Target, small ribosomal subunit protein bS20: MATKRSTVKKRSKSVLKRIRQDAKRRLRNQAWKTKIKTCIKKVEETIAQNNKDSIQAVLNEAIKVISKAASKGIIHKNTASRKISRLTKKANTVLISSSSMN

Starting nanobody, numbered sequentially along the chain: EVQLVESGGGLVQPGGSLRLSCAASGFVLSFFTNAWYRQAPGKGRELVAGITNNGGTKYADSVKGRFTISRDNAKNTLYLQMNSLRPEDTAVYYCAAMPPLQPMKEENFDYWGQGTLVTVSS

A model of the two together, with the target as the first chain:
């Protein structure tokens, strides 16, 4: 009667470490990207409400979050710059429109 | 953590030059309007020079033609080149940043450095 033995090769310590580090990085990056999306959505909602009293504060917070994310390498500076420019142009239409209502 | 750290201040004779630096960390400086303010002993803080996120510049009348503001985006650093220095330029110089779409008024600047002393004296 022949006894068959299977061997299972384990991954190296360096491979397992890389897998764990990749997972941590993905979670951090996703959390920051979600935070960015939330801040942008809040600016756009505030614009849609035509809320001049809040728009500057909401915009300022979004710029701070996007700038911090770019500084951490979560998104590229060029992507961050485009996001900020787009939000700023949108917010400016509300700020200018409110002043012209006089 | 957001920080602005000024350097390059010192003692200089009238007619001399200094270059101030402001290293920013924790945010991207070029997304903001940046400025140099100064405060002489017994006086309030006053705007010296500003540079917008788009690169537009503004100078106090007292420093036009003598001072140049610039920004190195790769180094995340703001500069003030000060030439033809006068005793009335003696002050603590502050680096500051504010979000765009606001006037360059002291109350609109959210981030400030600790300051660097410039003394212009014979």
């Amino acid at each position: 009667m022949a006894t068959k033995r299977s061997t299972v090769k384990k991954r190296s310590k360096s491979v397992l470490k890389r897998i764990r580090q990749d997972a941590k990085r993905r979670l951090r990056n996703q959390a920051w990207k979600t935070k960015i999306k939330t801040c942008i959505k809040k600016v756009e909602e505030t614009i849609a409400q035509n809320n001049k009293d809040s728009i500057q504060a909401v915009l300022n917070e979004a710029i701070k979050v996007i700038s911090k994310a770019a500084s951490k390498g979560i998104i590229h500076k060029n992507t961050a710059s485009r996001k900020i420019s787009r939000l700023t142009k949108k917010a400016n239409t509300v700020l200018i429109s409110s002043s012209s209502m006089n | 953590e957001v920080q602005l750290v000024e350097s390059g201040g010192g003692l200089v004779q009238p007619g001399g030059s200094l270059r101030l630096s402001c290293a920013a960390s924790g945010f991207v400086l070029s997304f903001f309007t940046n400025a140099w303010y100064r405060q002489a002993p017994g006086k309030g803080r006053e705007l010296v020079a500003g540079i917008t996120n788009n690169g537009g510049t503004k100078y106090a009348d007292s420093v036009k033609g003598r001072f140049t503001i610039s920004r190195d985006n790769a180094k995340n650093t703001l500069y003030l080149q000060m030439n033809s220095l006068r005793p009335e330029d003696t002050a603590v110089y502050y680096c500051a940043a504010m979000p765009p779409l606001q006037p360059m008024k002291e109350e609109n600047f959210d981030y400030w450095g600790q300051g660097t002393l410039v003394t212009v004296s014979s």

Every structure and binding outcome here comes from computer modelling of the interface, not from measurement.

## Variant 1: P100A

Here P100A, in CDR3, is examined, and predicted binding is diminished by it. In the starting design, our first template, the binder's Pro100 rests against target Ile63. With alanine, the model finds no reliable placement for the binder. Proline offers a nonpolar ring and restricts the backbone, so the loss may reflect either packing or loop shape. The template keeps Pro100.

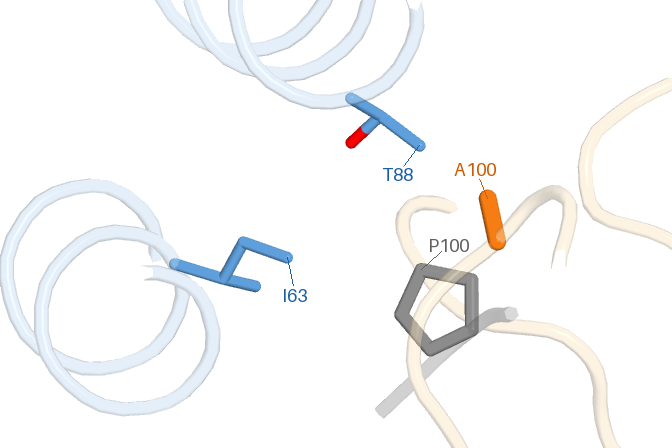
P100A beside target Ile63 and Thr88, with the old side chain in gray, the new one in orange and target residues in blue. In every panel, a dashed line is a polar contact in that particular model; only those that persist from model to model count as bonds in the text.

## Variant 2: E106A

Next to the template, the E106A variant is predicted to bind far better. Neither glutamate nor alanine at this CDR3 position holds a steady contact with the target. Elsewhere, binder Phe27 gains a backbone hydrogen bond to target Ser71 and binder Val28 meets target Lys77, while binder Gln102 loses its hydrogen bond to target Gln56. The benefit seems indirect, and the contacts do not reveal how it arises. This variant becomes the template.

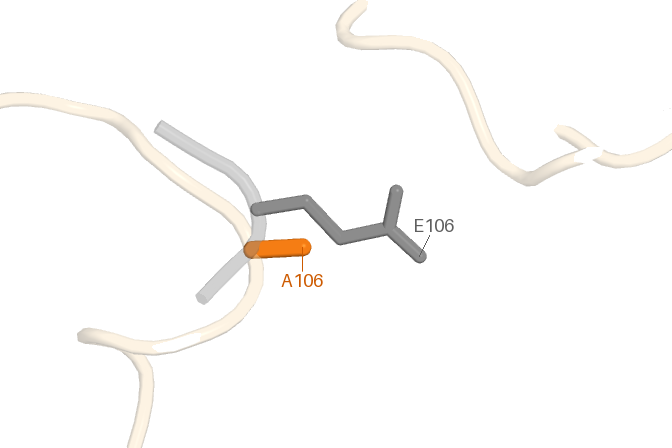
E106A, with no target residue near enough to be drawn.

## Variant 3: V28D

The V28D variant's affinity is estimated to be far lower than the template's. Val28, in the binder's CDR1, makes a backbone hydrogen bond to target Ser67 and lies against target Lys77. The aspartate variant cannot be placed with confidence. Despite the nearby lysine, this site probably suits a nonpolar group better than a carboxylate that must shed water to fit. The substitution is dropped.

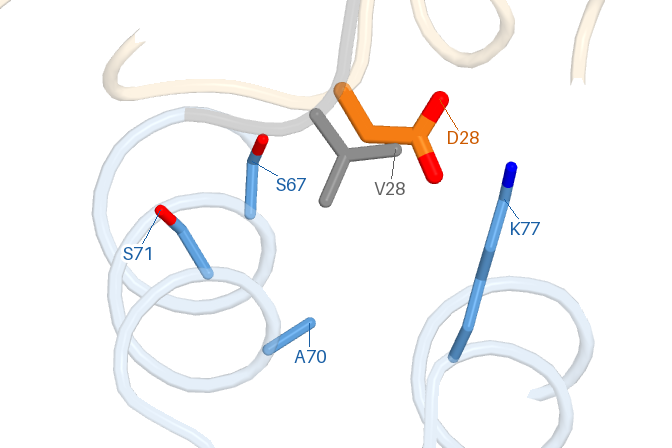
V28D with target Ser67, Ala70, Ser71 and Lys77.

## Variant 4: V28I+P103S

The prediction is that V28I+P103S strengthens binding. Binder Ile28 keeps the backbone hydrogen bond to target Ser67 and now packs against Ala70 and Ser71 instead of Lys77. In CDR3, Pro103 touches the target's terminal Asn102, whereas Ser103 has no lasting partner. The binder's framework Val2 also gains contact with target Lys68. The larger isoleucine may fit the helix surface better, but the effects of the substitutions cannot be separated. Both enter the template.

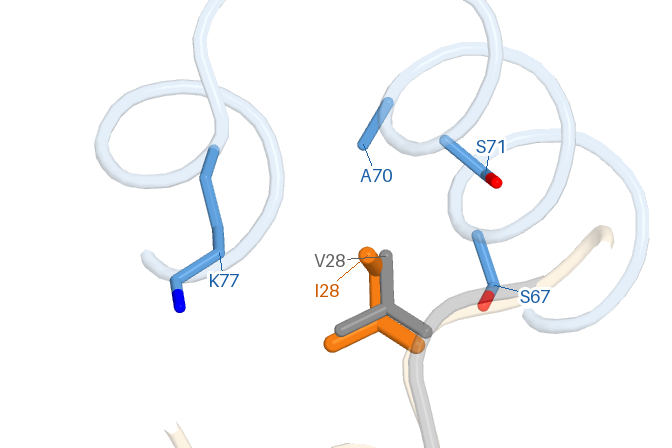
V28I with target Ser67, Ala70, Ser71 and Lys77.

## Variant 5: F27Y+L101I

If we introduce F27Y+L101I, what we see in the model is much looser binding. The binder also sits differently. In CDR1, Phe27's backbone hydrogen bond to target Ser71 gives way to a glancing contact between Tyr27 and target Asn92. In CDR3, Leu101 lies against target Thr88, Asn92 and Leu95, but Ile101 lands on Ser67, Ser81 and Ile84, the patch that binder Phe31 covers in the template. The added hydroxyl, the altered branching or both could be responsible. Neither substitution is kept.

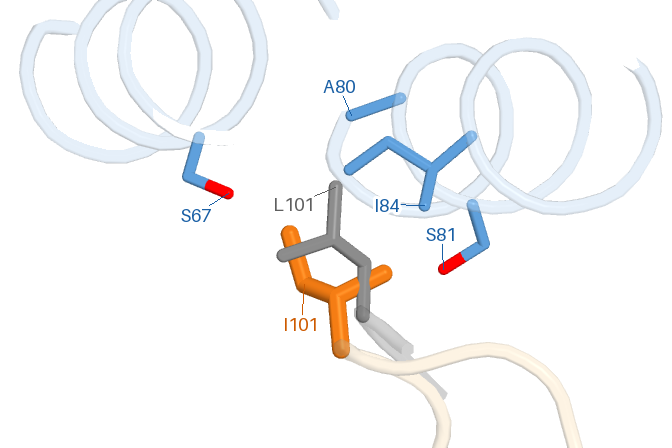
L101I with target Ser67, Ala80, Ser81 and Ile84, the old binder laid onto the new pose.

## Variant 6: I28H

Predicted binding after I28H is much weaker. Binder Ile28 fits against target Ala70 and Ser71, whereas histidine yields no dependable model of the complex. Together with the aspartate result, this suggests that the position favors an aliphatic side chain over a polar one, though the ring's shape may also matter. Ile28 stays.

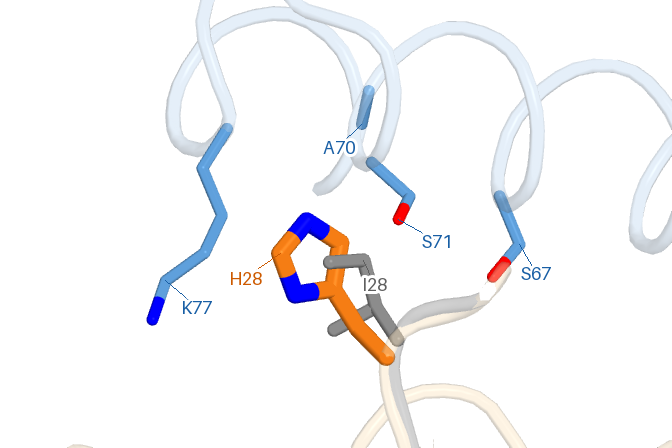
I28H laid onto the template's pose, near target Ser67, Ala70, Ser71 and Lys77.

## Variant 7: F27S

Here F27S is examined, and modelled binding is greatly diminished by it. Binder Phe27's backbone hydrogen bond to target Ser71 disappears, and Ser27 only grazes Ser67 and Ser71. Binder Val2 also leaves target Lys68, and binder Gln102 loses its hydrogen bond to target Asn60. Since serine has the same backbone atoms, the phenyl ring probably serves to hold CDR1 in shape. The template is unchanged.

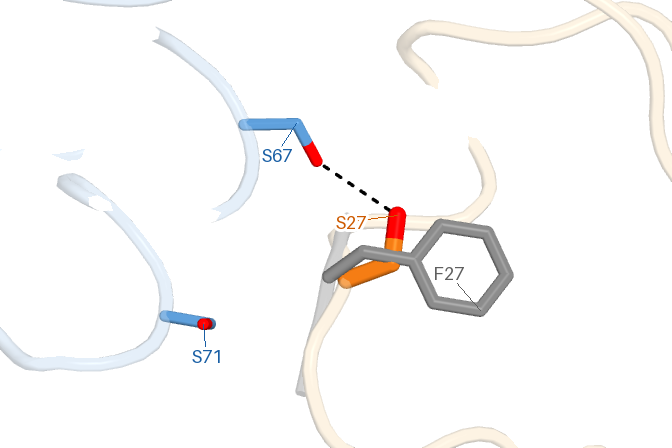
F27S with target Ser67 and Ser71.

## Variant 8: F32M

Next to the template, the F32M variant is computed to bind far worse. Phe32, in the binder's CDR1, lies across Ile63, Lys64 and Ser67 on one target helix. With methionine, no convincing bound arrangement emerges. Hydrophobicity alone appears insufficient here, perhaps because a flexible chain cannot reproduce the flat, rigid face of the ring. Phe32 is retained.

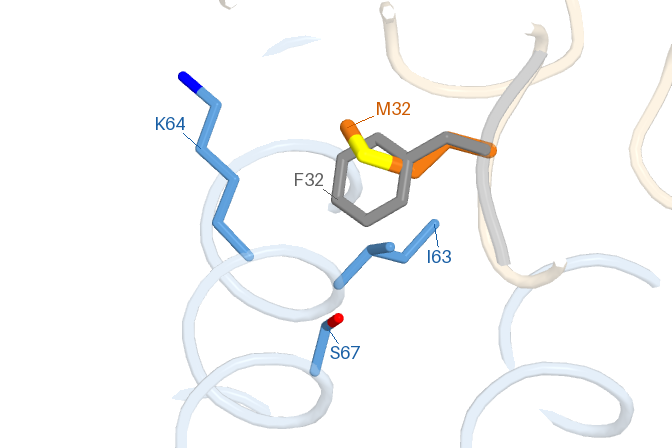
F32M laid onto the template's pose, beside target Ile63, Lys64 and Ser67.

## Variant 9: S30E

The S30E variant's affinity is estimated to be higher than the template's. Ser30, in the binder's CDR1, has no consistent target contact, while the longer Glu30 reaches target Lys77, packs against it and forms a salt bridge. The gain plausibly comes from adding a complementary charge while leaving the existing contacts intact. S30E is carried forward.

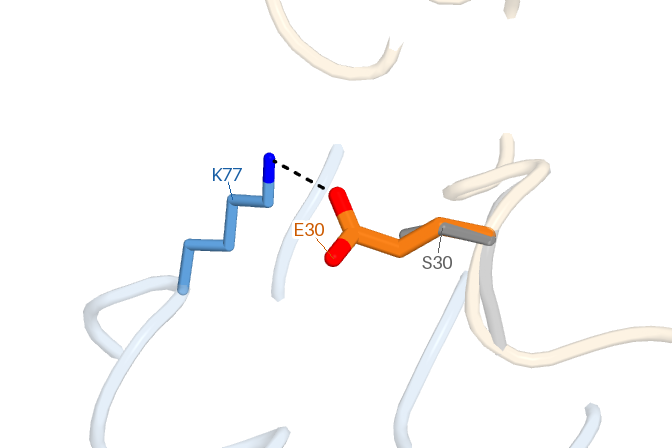
S30E with target Lys77.

## Variant 10: E30S+Q102L

The prediction is that E30S+Q102L weakens binding sharply. The binder gives up the glutamate that pairs with target Lys77, along with the CDR3 glutamine that touches target Gln56 and hydrogen-bonds to Asn60. Its position on the target becomes uncertain. Reverting to Ser30 undoes the previous gain, and leucine's inability to make side-chain hydrogen bonds may add to the cost. The template stands.

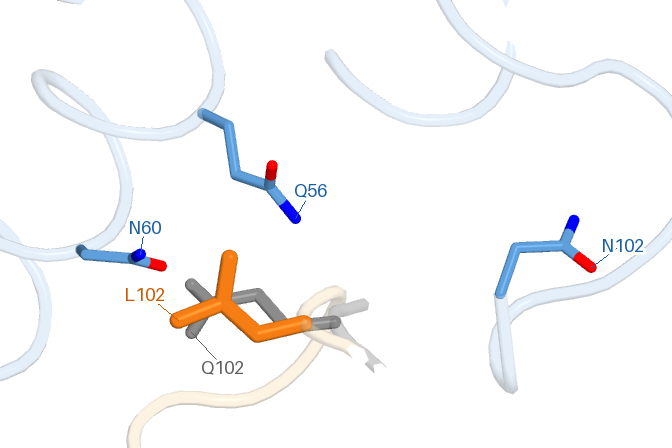
Q102L with target Gln56, Asn60 and Asn102.

## Variant 11: I28S+F31N

If we introduce I28S+F31N, we can expect much looser binding. In the template, binder Ile28 covers target Ala70 and Ser71, and binder Phe31 nestles among target Ser67, Ala80, Ser81 and Ile84. The variant has no trustworthy placement. Smaller, polar side chains probably strip CDR1 of needed nonpolar surface, although neither substitution can be blamed alone. Both are discarded.

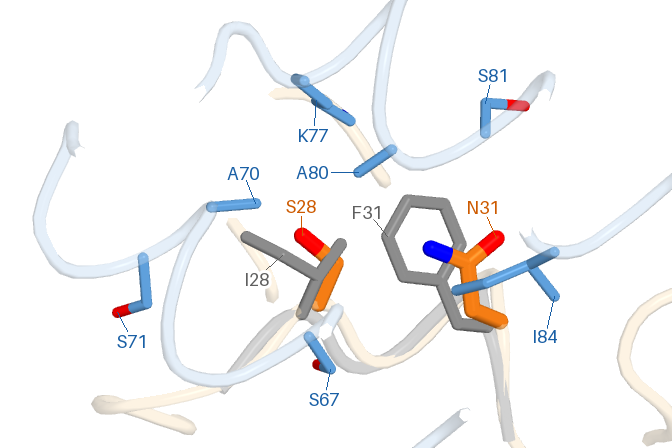
I28S+F31N laid onto the template's pose, with target Ser67, Ala70, Ser71, Lys77, Ala80, Ser81 and Ile84.

## Variant 12: F32Y

Computed binding after F32Y is much weaker. Binder Tyr32 still meets target Ile63 and Ser67 but lacks phenylalanine's contact with Lys64. Binder Tyr111 also loses target Lys64, and binder Val2 loses target Lys68. Making room for the hydroxyl may nudge the binder away from these lysines. Taken with the methionine result, this points to a site that prefers an unsubstituted phenyl ring. Phe32 stays.

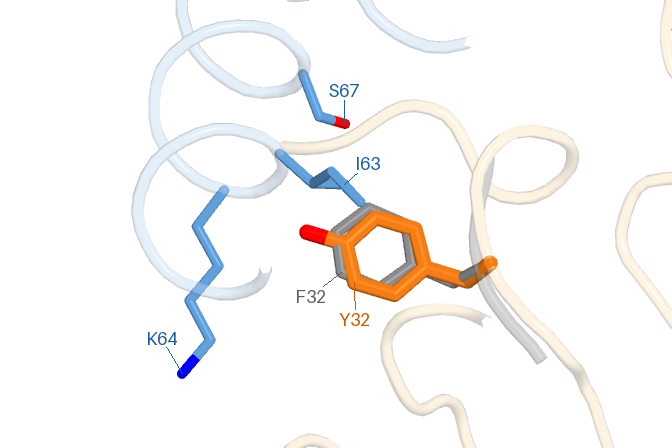
F32Y with target Ile63, Lys64 and Ser67.

## Variant 13: Q102A

Here Q102A is examined, and predicted binding is greatly diminished by it. Binder Ala102 only brushes target Gln56 and cannot make glutamine's hydrogen bond to Asn60. Binder Pro100 also loses the backbone hydrogen bond it makes to target Gln56 in the current template. A new contact between binder Leu101 and target Leu59 does not compensate. Glutamine's reach and amide group seem to anchor this stretch of CDR3, and the template keeps it.

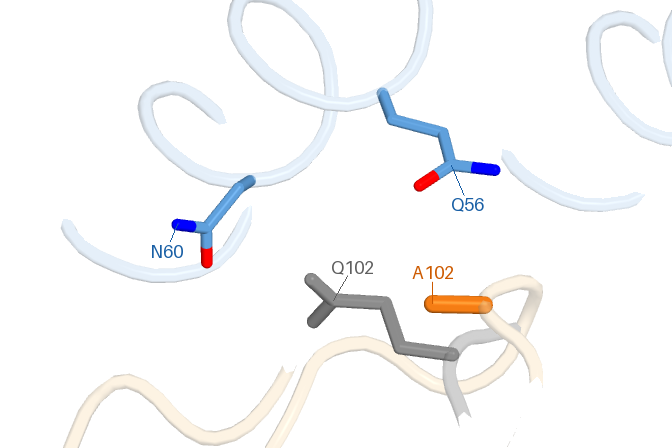
Q102A with target Gln56 and Asn60.

## Variant 14: F31Y+L101N

Next to the template, the F31Y+L101N variant is predicted to bind far worse. Binder Phe31 normally sits against target Ser67, Ala80, Ser81 and Ile84, and binder Leu101 against target Thr88, Asn92 and Leu95. The variant gives no reliable bound structure. Each substitution brings a polar group to a packing site, where burial could be costly, but their separate effects are unknown. Neither is adopted.

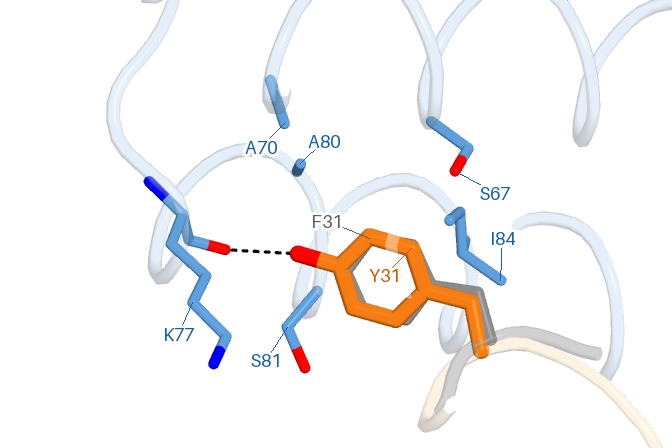
F31Y with target Ser67, Ala70, Lys77, Ala80, Ser81 and Ile84.

## Variant 15: P100L

The P100L variant's affinity is estimated to be far lower than the template's. Binder Leu100 preserves both the backbone hydrogen bond to target Gln56 and the packing against Ile63. Binder Leu101 picks up target Leu59, while binder Val2 loses target Lys68. These small shifts do not explain so large a drop. Since alanine and leucine both fall short, proline's constraint on the backbone may be what counts. Pro100 remains.

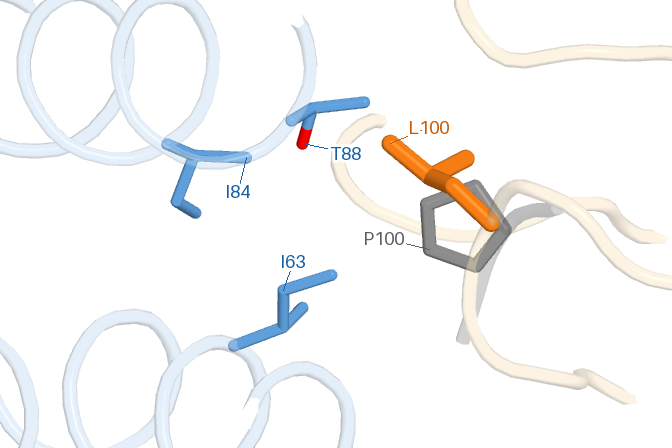
P100L with target Ile63, Ile84 and Thr88.

## Variant 16: D110W

The prediction is that D110W weakens binding. Asp110, in the binder's CDR3, forms a salt bridge with target Lys64. Trp110 leans on target Asn60 and Lys64 but cannot pair with the charge. Binder Phe32 and Tyr111 both lose Lys64 and binder Val2 loses target Lys68, although framework Asn73 gains a backbone hydrogen bond to target Lys77. The bulky indole seems a poor trade for the charge pair and the packing around it. The template keeps Asp110.

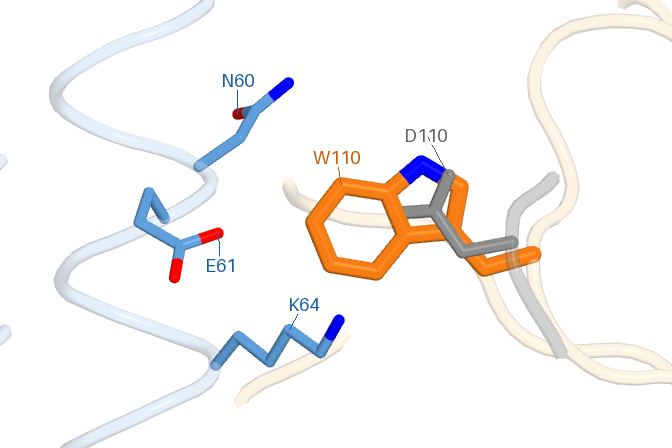
D110W with target Asn60, Glu61 and Lys64.

## Variant 17: E30A+Q102Y

If we introduce E30A+Q102Y, the model shows much looser binding. Alanine cannot form binder Glu30's salt bridge with target Lys77, and tyrosine puts a large ring where binder Gln102 meets target Gln56 and Asn60. The complex is no longer modelled with confidence. Earlier single substitutions suggest that both positions matter, so the loss may be shared. Neither change is carried forward.

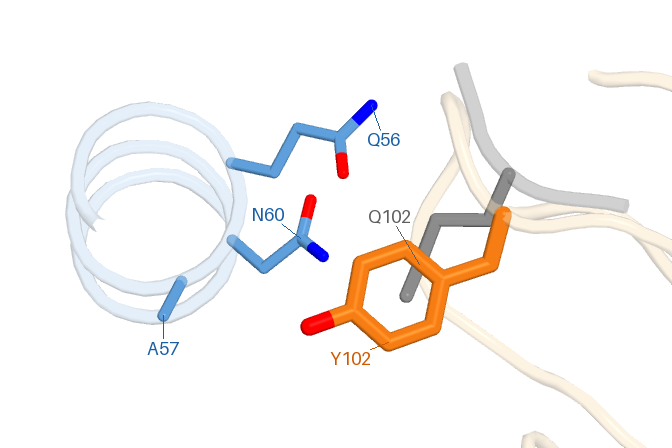
Q102Y with target Gln56, Ala57 and Asn60.

## The best design

The final template carries V28I+S30E+P103S+E106A. Its interface is modelled with confidence, and it is predicted to bind far better than the starting nanobody.

Final sequence: EVQLVESGGGLVQPGGSLRLSCAASGFILEFFTNAWYRQAPGKGRELVAGITNNGGTKYADSVKGRFTISRDNAKNTLYLQMNSLRPEDTAVYYCAAMPPLQSMKAENFDYWGQGTLVTVSS

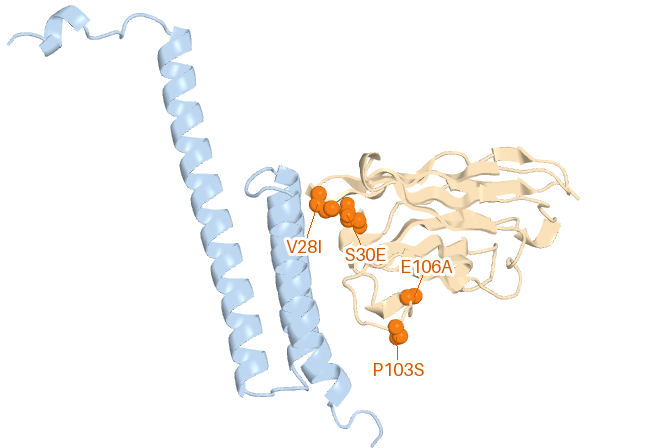
The whole final complex, with the target in pale blue, the binder in pale orange and side chains that differ from the start as orange spheres.

## What this target wants

The predictions favor a binder that lays nonpolar side chains from CDR1 and CDR3 across the target's helices. In CDR1, that means an aliphatic residue such as Ile28 against target Ala70 and Ser71, Phe31 against the patch around target Ala80 and Ile84, and Phe32 over target Ile63 and Lys64, with Phe27 probably supporting the loop. In CDR3, it means Pro100 on target Ile63 and Leu101 on target Thr88, Asn92 and Leu95. The case for Phe31 and Leu101, and for isoleucine over valine at 28, rests on contacts and paired substitutions only.

Around this packing, the predictions favor matched polar partners: binder Glu30 and Asp110 for target Lys77 and Lys64, and binder Gln102 for target Gln56 and Asn60. They also strongly prefer alanine to glutamate at binder position 106, which has no steady contact, so acidic residues appear useful only where they reach a partner.

The changes the predictions argue against are polar groups at the packing positions, even a single hydroxyl on Phe32, along with methionine at 32, serine at 27, replacing Pro100, and trading Gln102 or Asp110 for nonpolar or aromatic side chains.